Interviewer: How does a nanobody grip a site that mixes small nonpolar side chains with long charged ones, across a helix and nearby loops? That is the problem posed by this target, a DUF3253 domain-containing protein, or possibly one domain of it.

The target sequence is: MSSLPPRPSPERLAEEILRQTAARGPGGSICPSEVARALAPEEQWRSLMTPVRQAALRLQKEGRVEILRKGKPVPAEEVRGVIRLRAPHAA

The starting nanobody is: EVQLVESGGGLVQAGGSLRLSCVASGITLRNAYMAWYRQPPGNERDWVATILGSLTLYADSVKGRFTVSRDNAKNTLYLQMNSLEPEDTATYYCWDIRRNIWGQGTLVTVSS

Computed backbone of the complex, before any changes:
Amino acid sequence: MSSLPPRPSPERLAEEILRQTAARGPGGSICPSEVARALAPEEQWRSLMTPVRQAALRLQKEGRVEILRKGKPVPAEEVRGVIRLRAPHAA
Amino acid sequence: EVQLVESGGGLVQAGGSLRLSCVASGITLRNAYMAWYRQPPGNERDWVATILGSLTLYADSVKGRFTVSRDNAKNTLYLQMNSLEPEDTATYYCWDIRRNIWGQGTLVTVSS
Repeated sequence: MSSLPPRPSPERLAEEILRQTAARGPGGSICPSEVARALAPEEQWRSLMTPVRQAALRLQKEGRVEILRKGKPVPAEEVRGVIRLRAPHAA
Repeated sequence: EVQLVESGGGLVQAGGSLRLSCVASGITLRNAYMAWYRQPPGNERDWVATILGSLTLYADSVKGRFTVSRDNAKNTLYLQMNSLEPEDTATYYCWDIRRNIWGQGTLVTVSS
């Protein structure tokens, strides 16, 4: 059993992505680390970066989030390096 | 069963107004993350407005003309559309963002 607090589920990560991107609207964006930091303490949030990116990929496949590189939406196979997340302009 | 049902669309002359409704059943809209999107004929759906708690956000093309609001007692989301233009012609959809549930849409046609 991990130490407290427990790790967020993929569903909890997806909900936080949706909350933060919706609050910014399609005119804004967030870094995946903002999601990780909202759900984990300072010593642990980095371990959530891969799960957050995986949740973002699933949401993008569903048309619920756009993943950006250098300010432009990219398809899943081009998601690498520094990305940002955004509410969809076209759904 | 969770459903969103839009209504209030129709034919209107440019410069006119319409109010669209989105009635939710099987869920409460209190504190829901809701959005309006529209799909012009032959095109993809485009974002129109978002409501999240007291926060409202609008696409630049509709700012100052459209207002999104929610009536929790009627479990209904509204889109007030004023100063309508022919480019506003589209099928309008409401979307529950967290539940990923869409209504079937209501058609708005703006004639010049």

Designer: It has to cover the nonpolar surface while accommodating the charges. The structures here are models, so every effect on binding is a prediction too. Numbering runs sequentially along each chain and follows no antibody scheme.

Interviewer: The first candidate changes the binder's threonine 50 to glycine. How does it compare with the start?

Designer: It probably binds far worse, and no reliable complex emerges. Thr50, in the CDR2 loop, only grazes target Ala22, so lost contact hardly explains this. Glycine may loosen the loop.

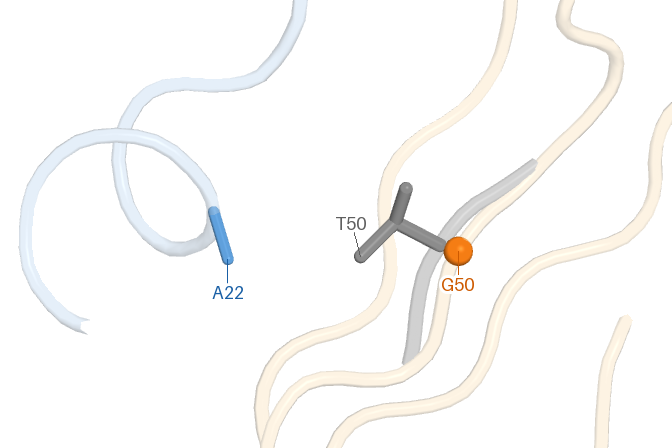
Threonine 50 to glycine, overlaid on the earlier pose near Ala22, with the old side chain gray, the new one orange and target residues blue. The close-ups each come from a single predicted structure, whose polar contacts are dashed; the text goes by what most predictions agree on, which may be fewer bonds.

Interviewer: Where does leucine 55 to tryptophan stand, also in CDR2?

Designer: Far behind the start in predicted binding. Leu55 rests against target Ala23, whereas the variant has no dependable placement. The large indole ring may not fit there.

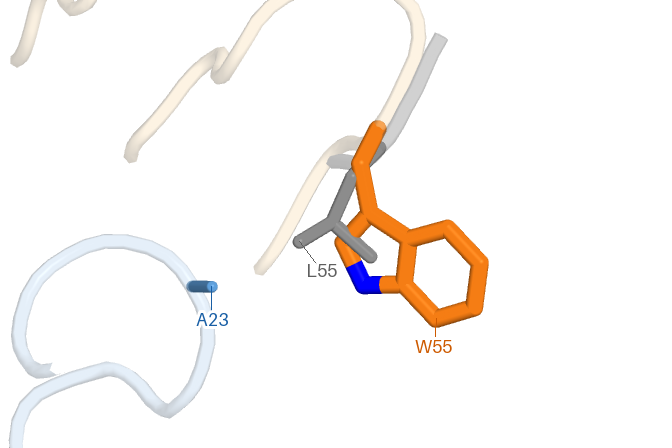
Leucine 55 to tryptophan, overlaid on the earlier pose near target Ala23.

Interviewer: Is tyrosine 33 to leucine, in CDR1, favourable or unfavourable?

Designer: Strongly unfavourable, by prediction. Tyr33 lies against target Leu18 and Arg19, and with leucine the binding mode becomes uncertain. A flat ring plausibly covers that pair better than a short, branched chain.

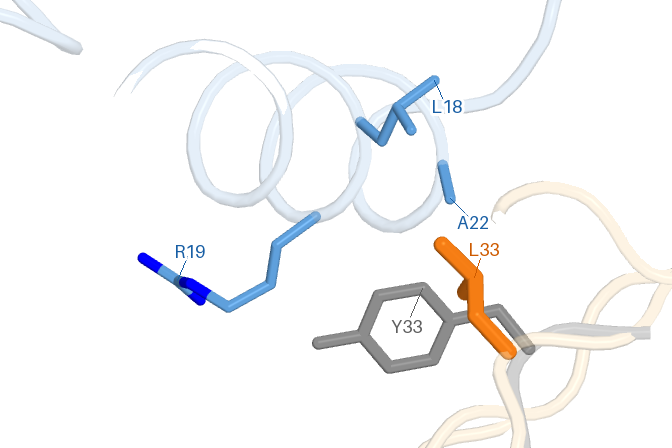
Tyrosine 33 to leucine, with target Leu18, Arg19 and Ala22.

Interviewer: Does leucine 55 to isoleucine leave binding intact?

Designer: Yes, it is predicted to improve it, and this becomes the current lead. Ile55 only brushes target Ala23, making less contact than leucine, but the binder's framework Arg45 gains a backbone-to-backbone hydrogen bond with target Ala91. Moving the branch nearer the backbone may shift how the nanobody sits; the local contact doesn't explain the gain.

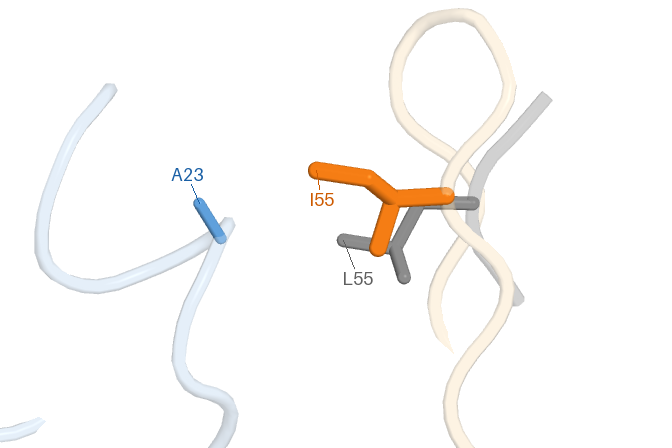
Leucine 55 to isoleucine, beside target Ala23.

Interviewer: Suppose we add asparagine 100 to threonine, in CDR3. Would that make a poorer binder?

Designer: Yes, much poorer than the current lead, the predictions say. Asn100 sits against target Arg64, and threonine yields no convincing complex. Its branched shape may be a bad substitute for the flat amide.

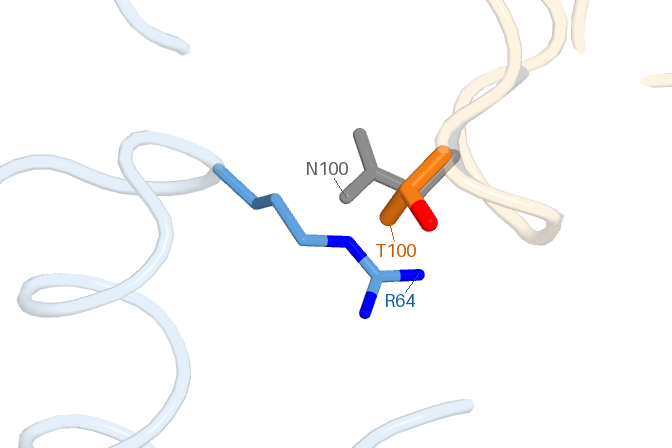
Asparagine 100 to threonine, overlaid on the earlier pose near target Arg64.

Interviewer: Is asparagine 100 to aspartate likely to gain or lose affinity?

Designer: Likely to lose a great deal. A negative charge beside target Arg64 sounds attractive, yet the variant cannot be placed with confidence. Aspartate keeps asparagine's shape, so the added charge or the lost hydrogen-bond donor may be responsible.

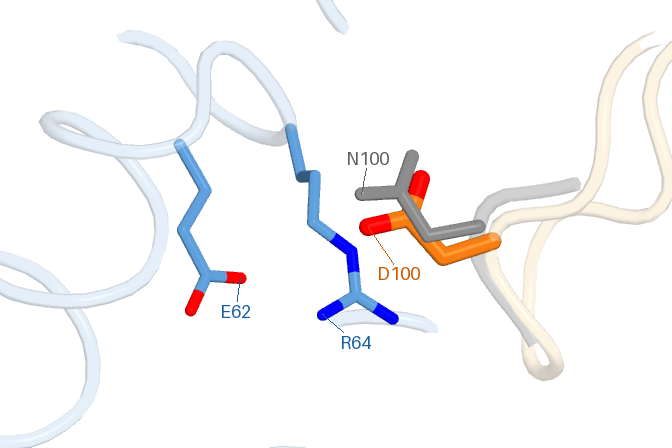
Asparagine 100 to aspartate, overlaid on the earlier pose near target Glu62 and Arg64.

Interviewer: How does asparagine 100 to serine compare with the current lead?

Designer: It probably falls far short, with no trustworthy arrangement to replace the contact with target Arg64. Taking these substitutions together, I infer that the amide itself matters and polarity alone is insufficient.

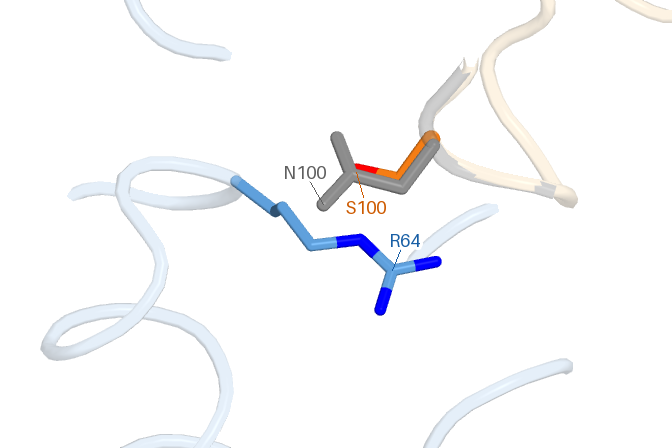
Asparagine 100 to serine, overlaid on the earlier pose near target Arg64.

Interviewer: Where does tyrosine 33 to arginine stand?

Designer: Far behind in predicted binding, and its position on the target is unresolved. It gives up the ring against target Leu18 and Arg19, and could bring a positive charge uncomfortably close to that arginine.

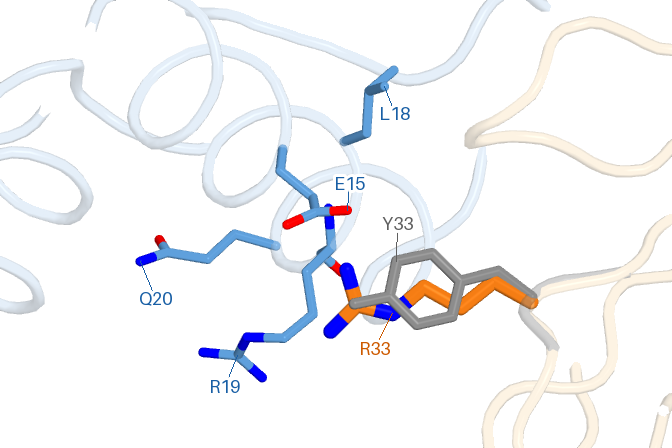
Tyrosine 33 to arginine, overlaid on the earlier pose near target Glu15, Leu18, Arg19 and Gln20.

Interviewer: Is leucine 57 to threonine, in CDR2, favourable?

Designer: It is predicted to be very unfavourable. In the current lead, Leu57 leans on target Arg24; with threonine, the model finds no secure fit. The shorter side chain may not reach.

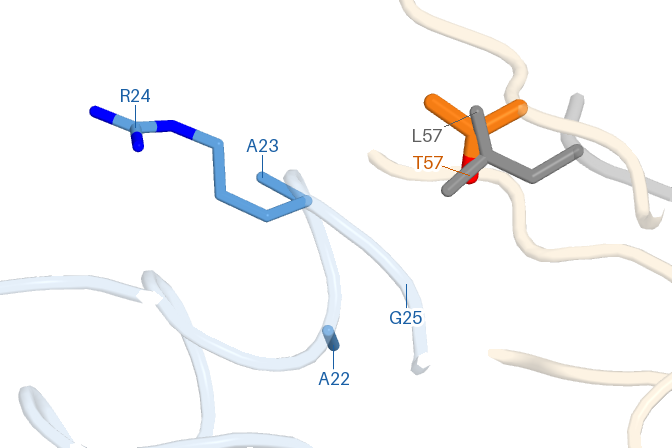
Leucine 57 to threonine, with target Ala22, Ala23, Arg24 and Gly25.

Interviewer: Does leucine 52 to asparagine, in the same loop, preserve binding?

Designer: No, it is expected to impair it severely. Leu52 covers target Ala22, and the variant's binding mode is unclear. An alanine methyl group offers an amide no hydrogen bond, which could explain the loss.

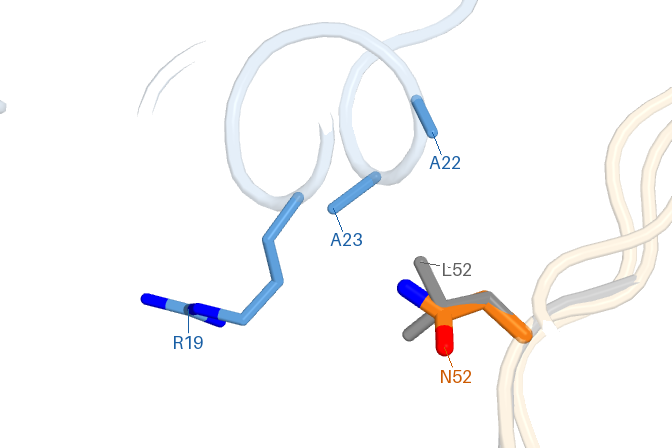
Leucine 52 to asparagine, overlaid on the earlier pose near target Arg19, Ala22 and Ala23.

Interviewer: Would leucine 52 to glutamate make a poorer binder?

Designer: Yes, far poorer by prediction, again without a credible complex. Burying a charge against target Ala22 would be costly. Both substitutions suggest that this position needs a nonpolar side chain.

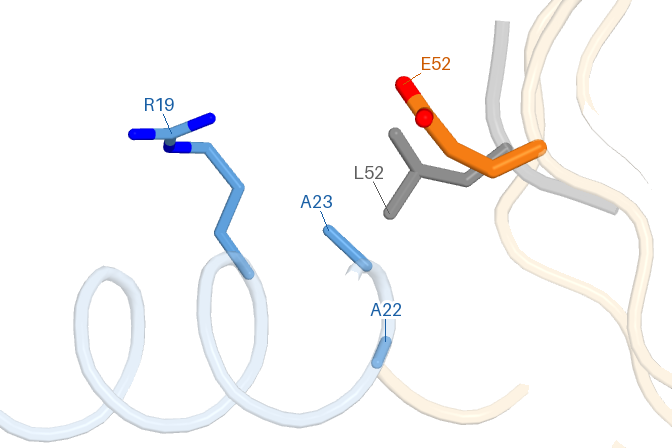
Leucine 52 to glutamate, with target Arg19, Ala22 and Ala23.

Interviewer: Is threonine 50 to asparagine likely to gain or lose affinity?

Designer: Likely to lose heavily, and its docking is uncertain. Threonine's faint touch on target Ala22 again explains little. Since glycine also fares badly, threonine's compact, branched shape may support the binder's own structure.

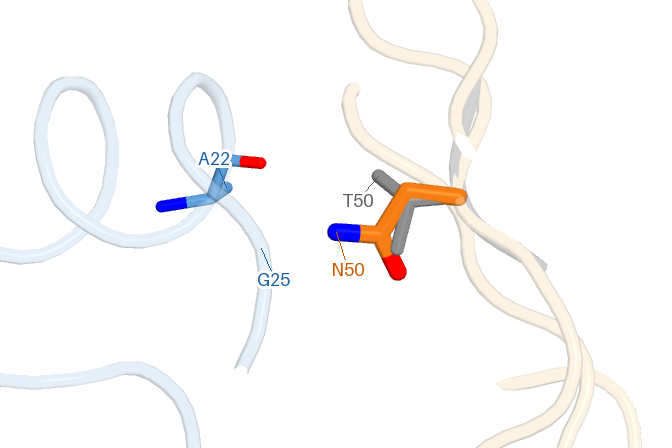
Threonine 50 to asparagine, overlaid on the earlier pose near target Ala22 and Gly25.

Interviewer: How does leucine 57 to tryptophan compare with the current lead?

Designer: It probably does much worse. Leucine's contact with target Arg24 gives way to an ill-defined complex. Tryptophan can stack against arginine, but here it may be too broad and rigid.

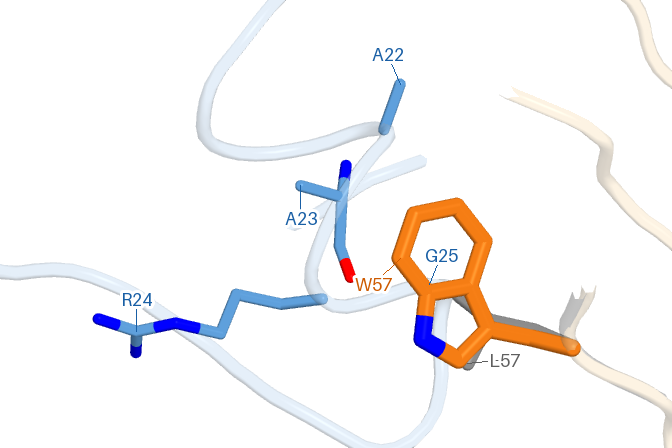
Leucine 57 to tryptophan, overlaid on the earlier pose near target Ala22, Ala23, Arg24 and Gly25.

Interviewer: Where does arginine 98 to lysine, in CDR3, stand?

Designer: Behind the current lead in predicted binding. Arg98 lies against target Glu15 and forms a salt bridge with it, while its backbone hydrogen-bonds to target Arg64. Lysine keeps all of these, so the contacts don't explain the drop. Arginine's broader charged group may pair better with glutamate.

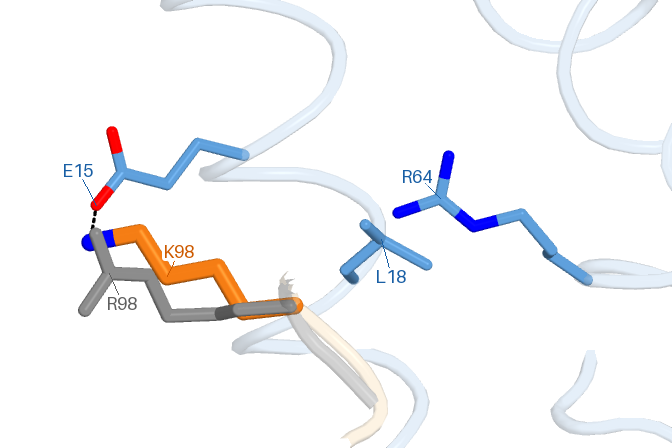
Arginine 98 to lysine, with target Glu15, Leu18 and Arg64.

Interviewer: Is arginine 98 to serine favourable or unfavourable?

Designer: Highly unfavourable, as modelled, with no reliable placement. Serine has neither the reach nor the charge for a salt bridge to target Glu15, which may be why it fares worse than lysine.

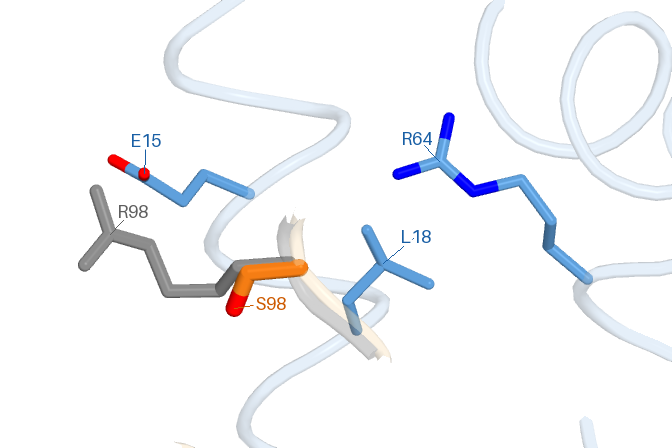
Arginine 98 to serine, overlaid on the earlier pose near target Glu15, Leu18 and Arg64.

Interviewer: Does isoleucine 55 to proline leave binding intact?

Designer: No, the predicted damage is large, and no clear complex forms. Ile55 has little contact with target Ala23 to lose, so I suspect that proline's ring distorts the CDR2 backbone.

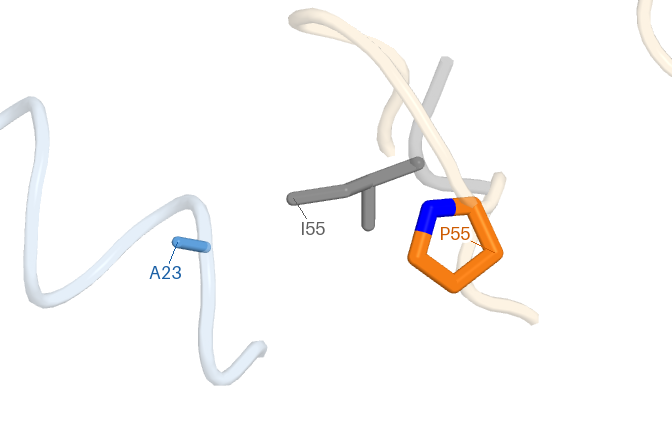
Isoleucine 55 to proline, beside target Ala23.

Interviewer: Suppose we change leucine 57 to lysine. Would that make a poorer binder?

Designer: No, a better one by prediction, and it becomes the current lead, keeping Ile55. Lysine lies against target Arg24 just as leucine does, so no new contact accounts for the gain. Its slender chain may supply reach without bulk, unlike threonine or tryptophan, while its charged tip could stay in water.

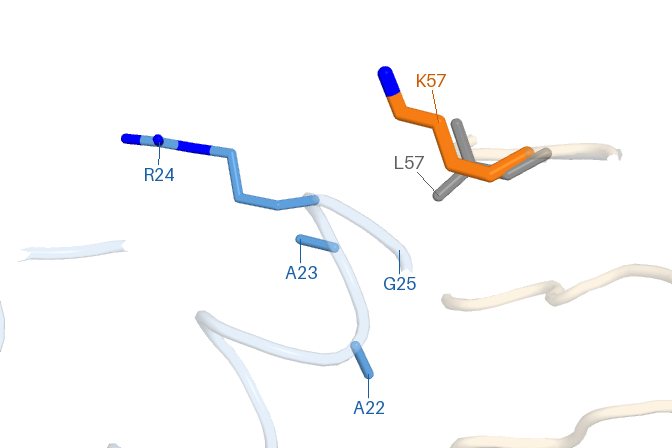
Leucine 57 to lysine, with target Ala22, Ala23, Arg24 and Gly25.

Interviewer: Is tyrosine 33 to tryptophan likely to gain or lose affinity?

Designer: Likely to gain, so it joins the current lead. Trp33 keeps the contacts with target Leu18 and Arg19 and extends to Glu15. The binder's Arg98 no longer nestles against Glu15 but retains the salt bridge. Given the leucine and arginine results, a broad aromatic face seems to suit this stretch of helix.

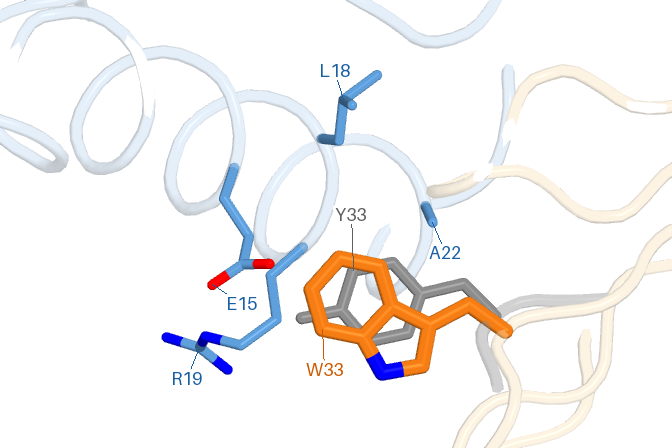
Tyrosine 33 to tryptophan, with target Glu15, Leu18, Arg19 and Ala22.

Interviewer: Which design comes out best overall?

Designer: The one carrying Trp33, Ile55 and Lys57. It is predicted to bind far better than the start, and its interface is modelled with confidence.

Its sequence is: EVQLVESGGGLVQAGGSLRLSCVASGITLRNAWMAWYRQPPGNERDWVATILGSITKYADSVKGRFTVSRDNAKNTLYLQMNSLEPEDTATYYCWDIRRNIWGQGTLVTVSS

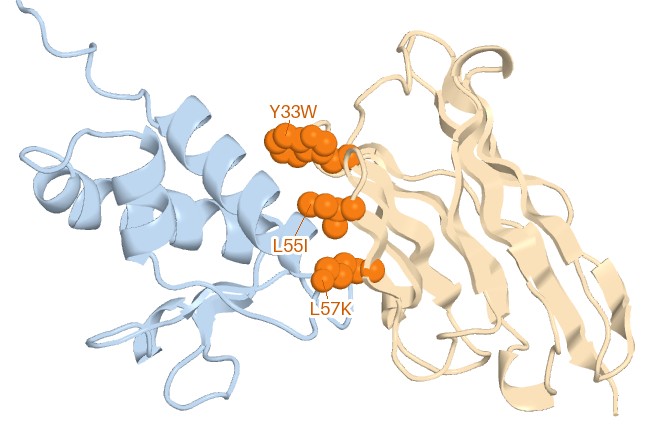
The final complex, with the target pale blue, the binder pale orange and side chains that differ from the start as orange spheres.

Interviewer: What does this target want from a binder?

Designer: Along the target helix, the predictions favour a large aromatic at binder position 33 over Glu15, Leu18 and Arg19, and nonpolar Leu52 over Arg19 and Ala22. They favour compact, branched Thr50 and Ile55 beside target Ala22 and Ala23, and long, slender Lys57 against target Arg24. In CDR3, they prefer arginine at 98 for the salt bridge to target Glu15, and asparagine at 100 against target Arg64.

Other modelled contacts go untested by substitution. The binder's Trp95 meets target Arg64 and Pro88, while Ile97 meets Leu18 and hydrogen-bonds through its backbone to Arg64. Framework Tyr37, Glu44, Arg45, Trp47 and Trp102 hold the target's tail from Pro88 to Ala91, partly through hydrogen bonds to its backbone, and Trp47 also touches target Pro26.

The predictions argue against losing the ring at binder position 33, polar groups at 52, tryptophan at 55 or 57, and proline at 55. They also disfavour shortening 57 or 98, and every replacement tried at 50 and 100, even aspartate beside a target arginine.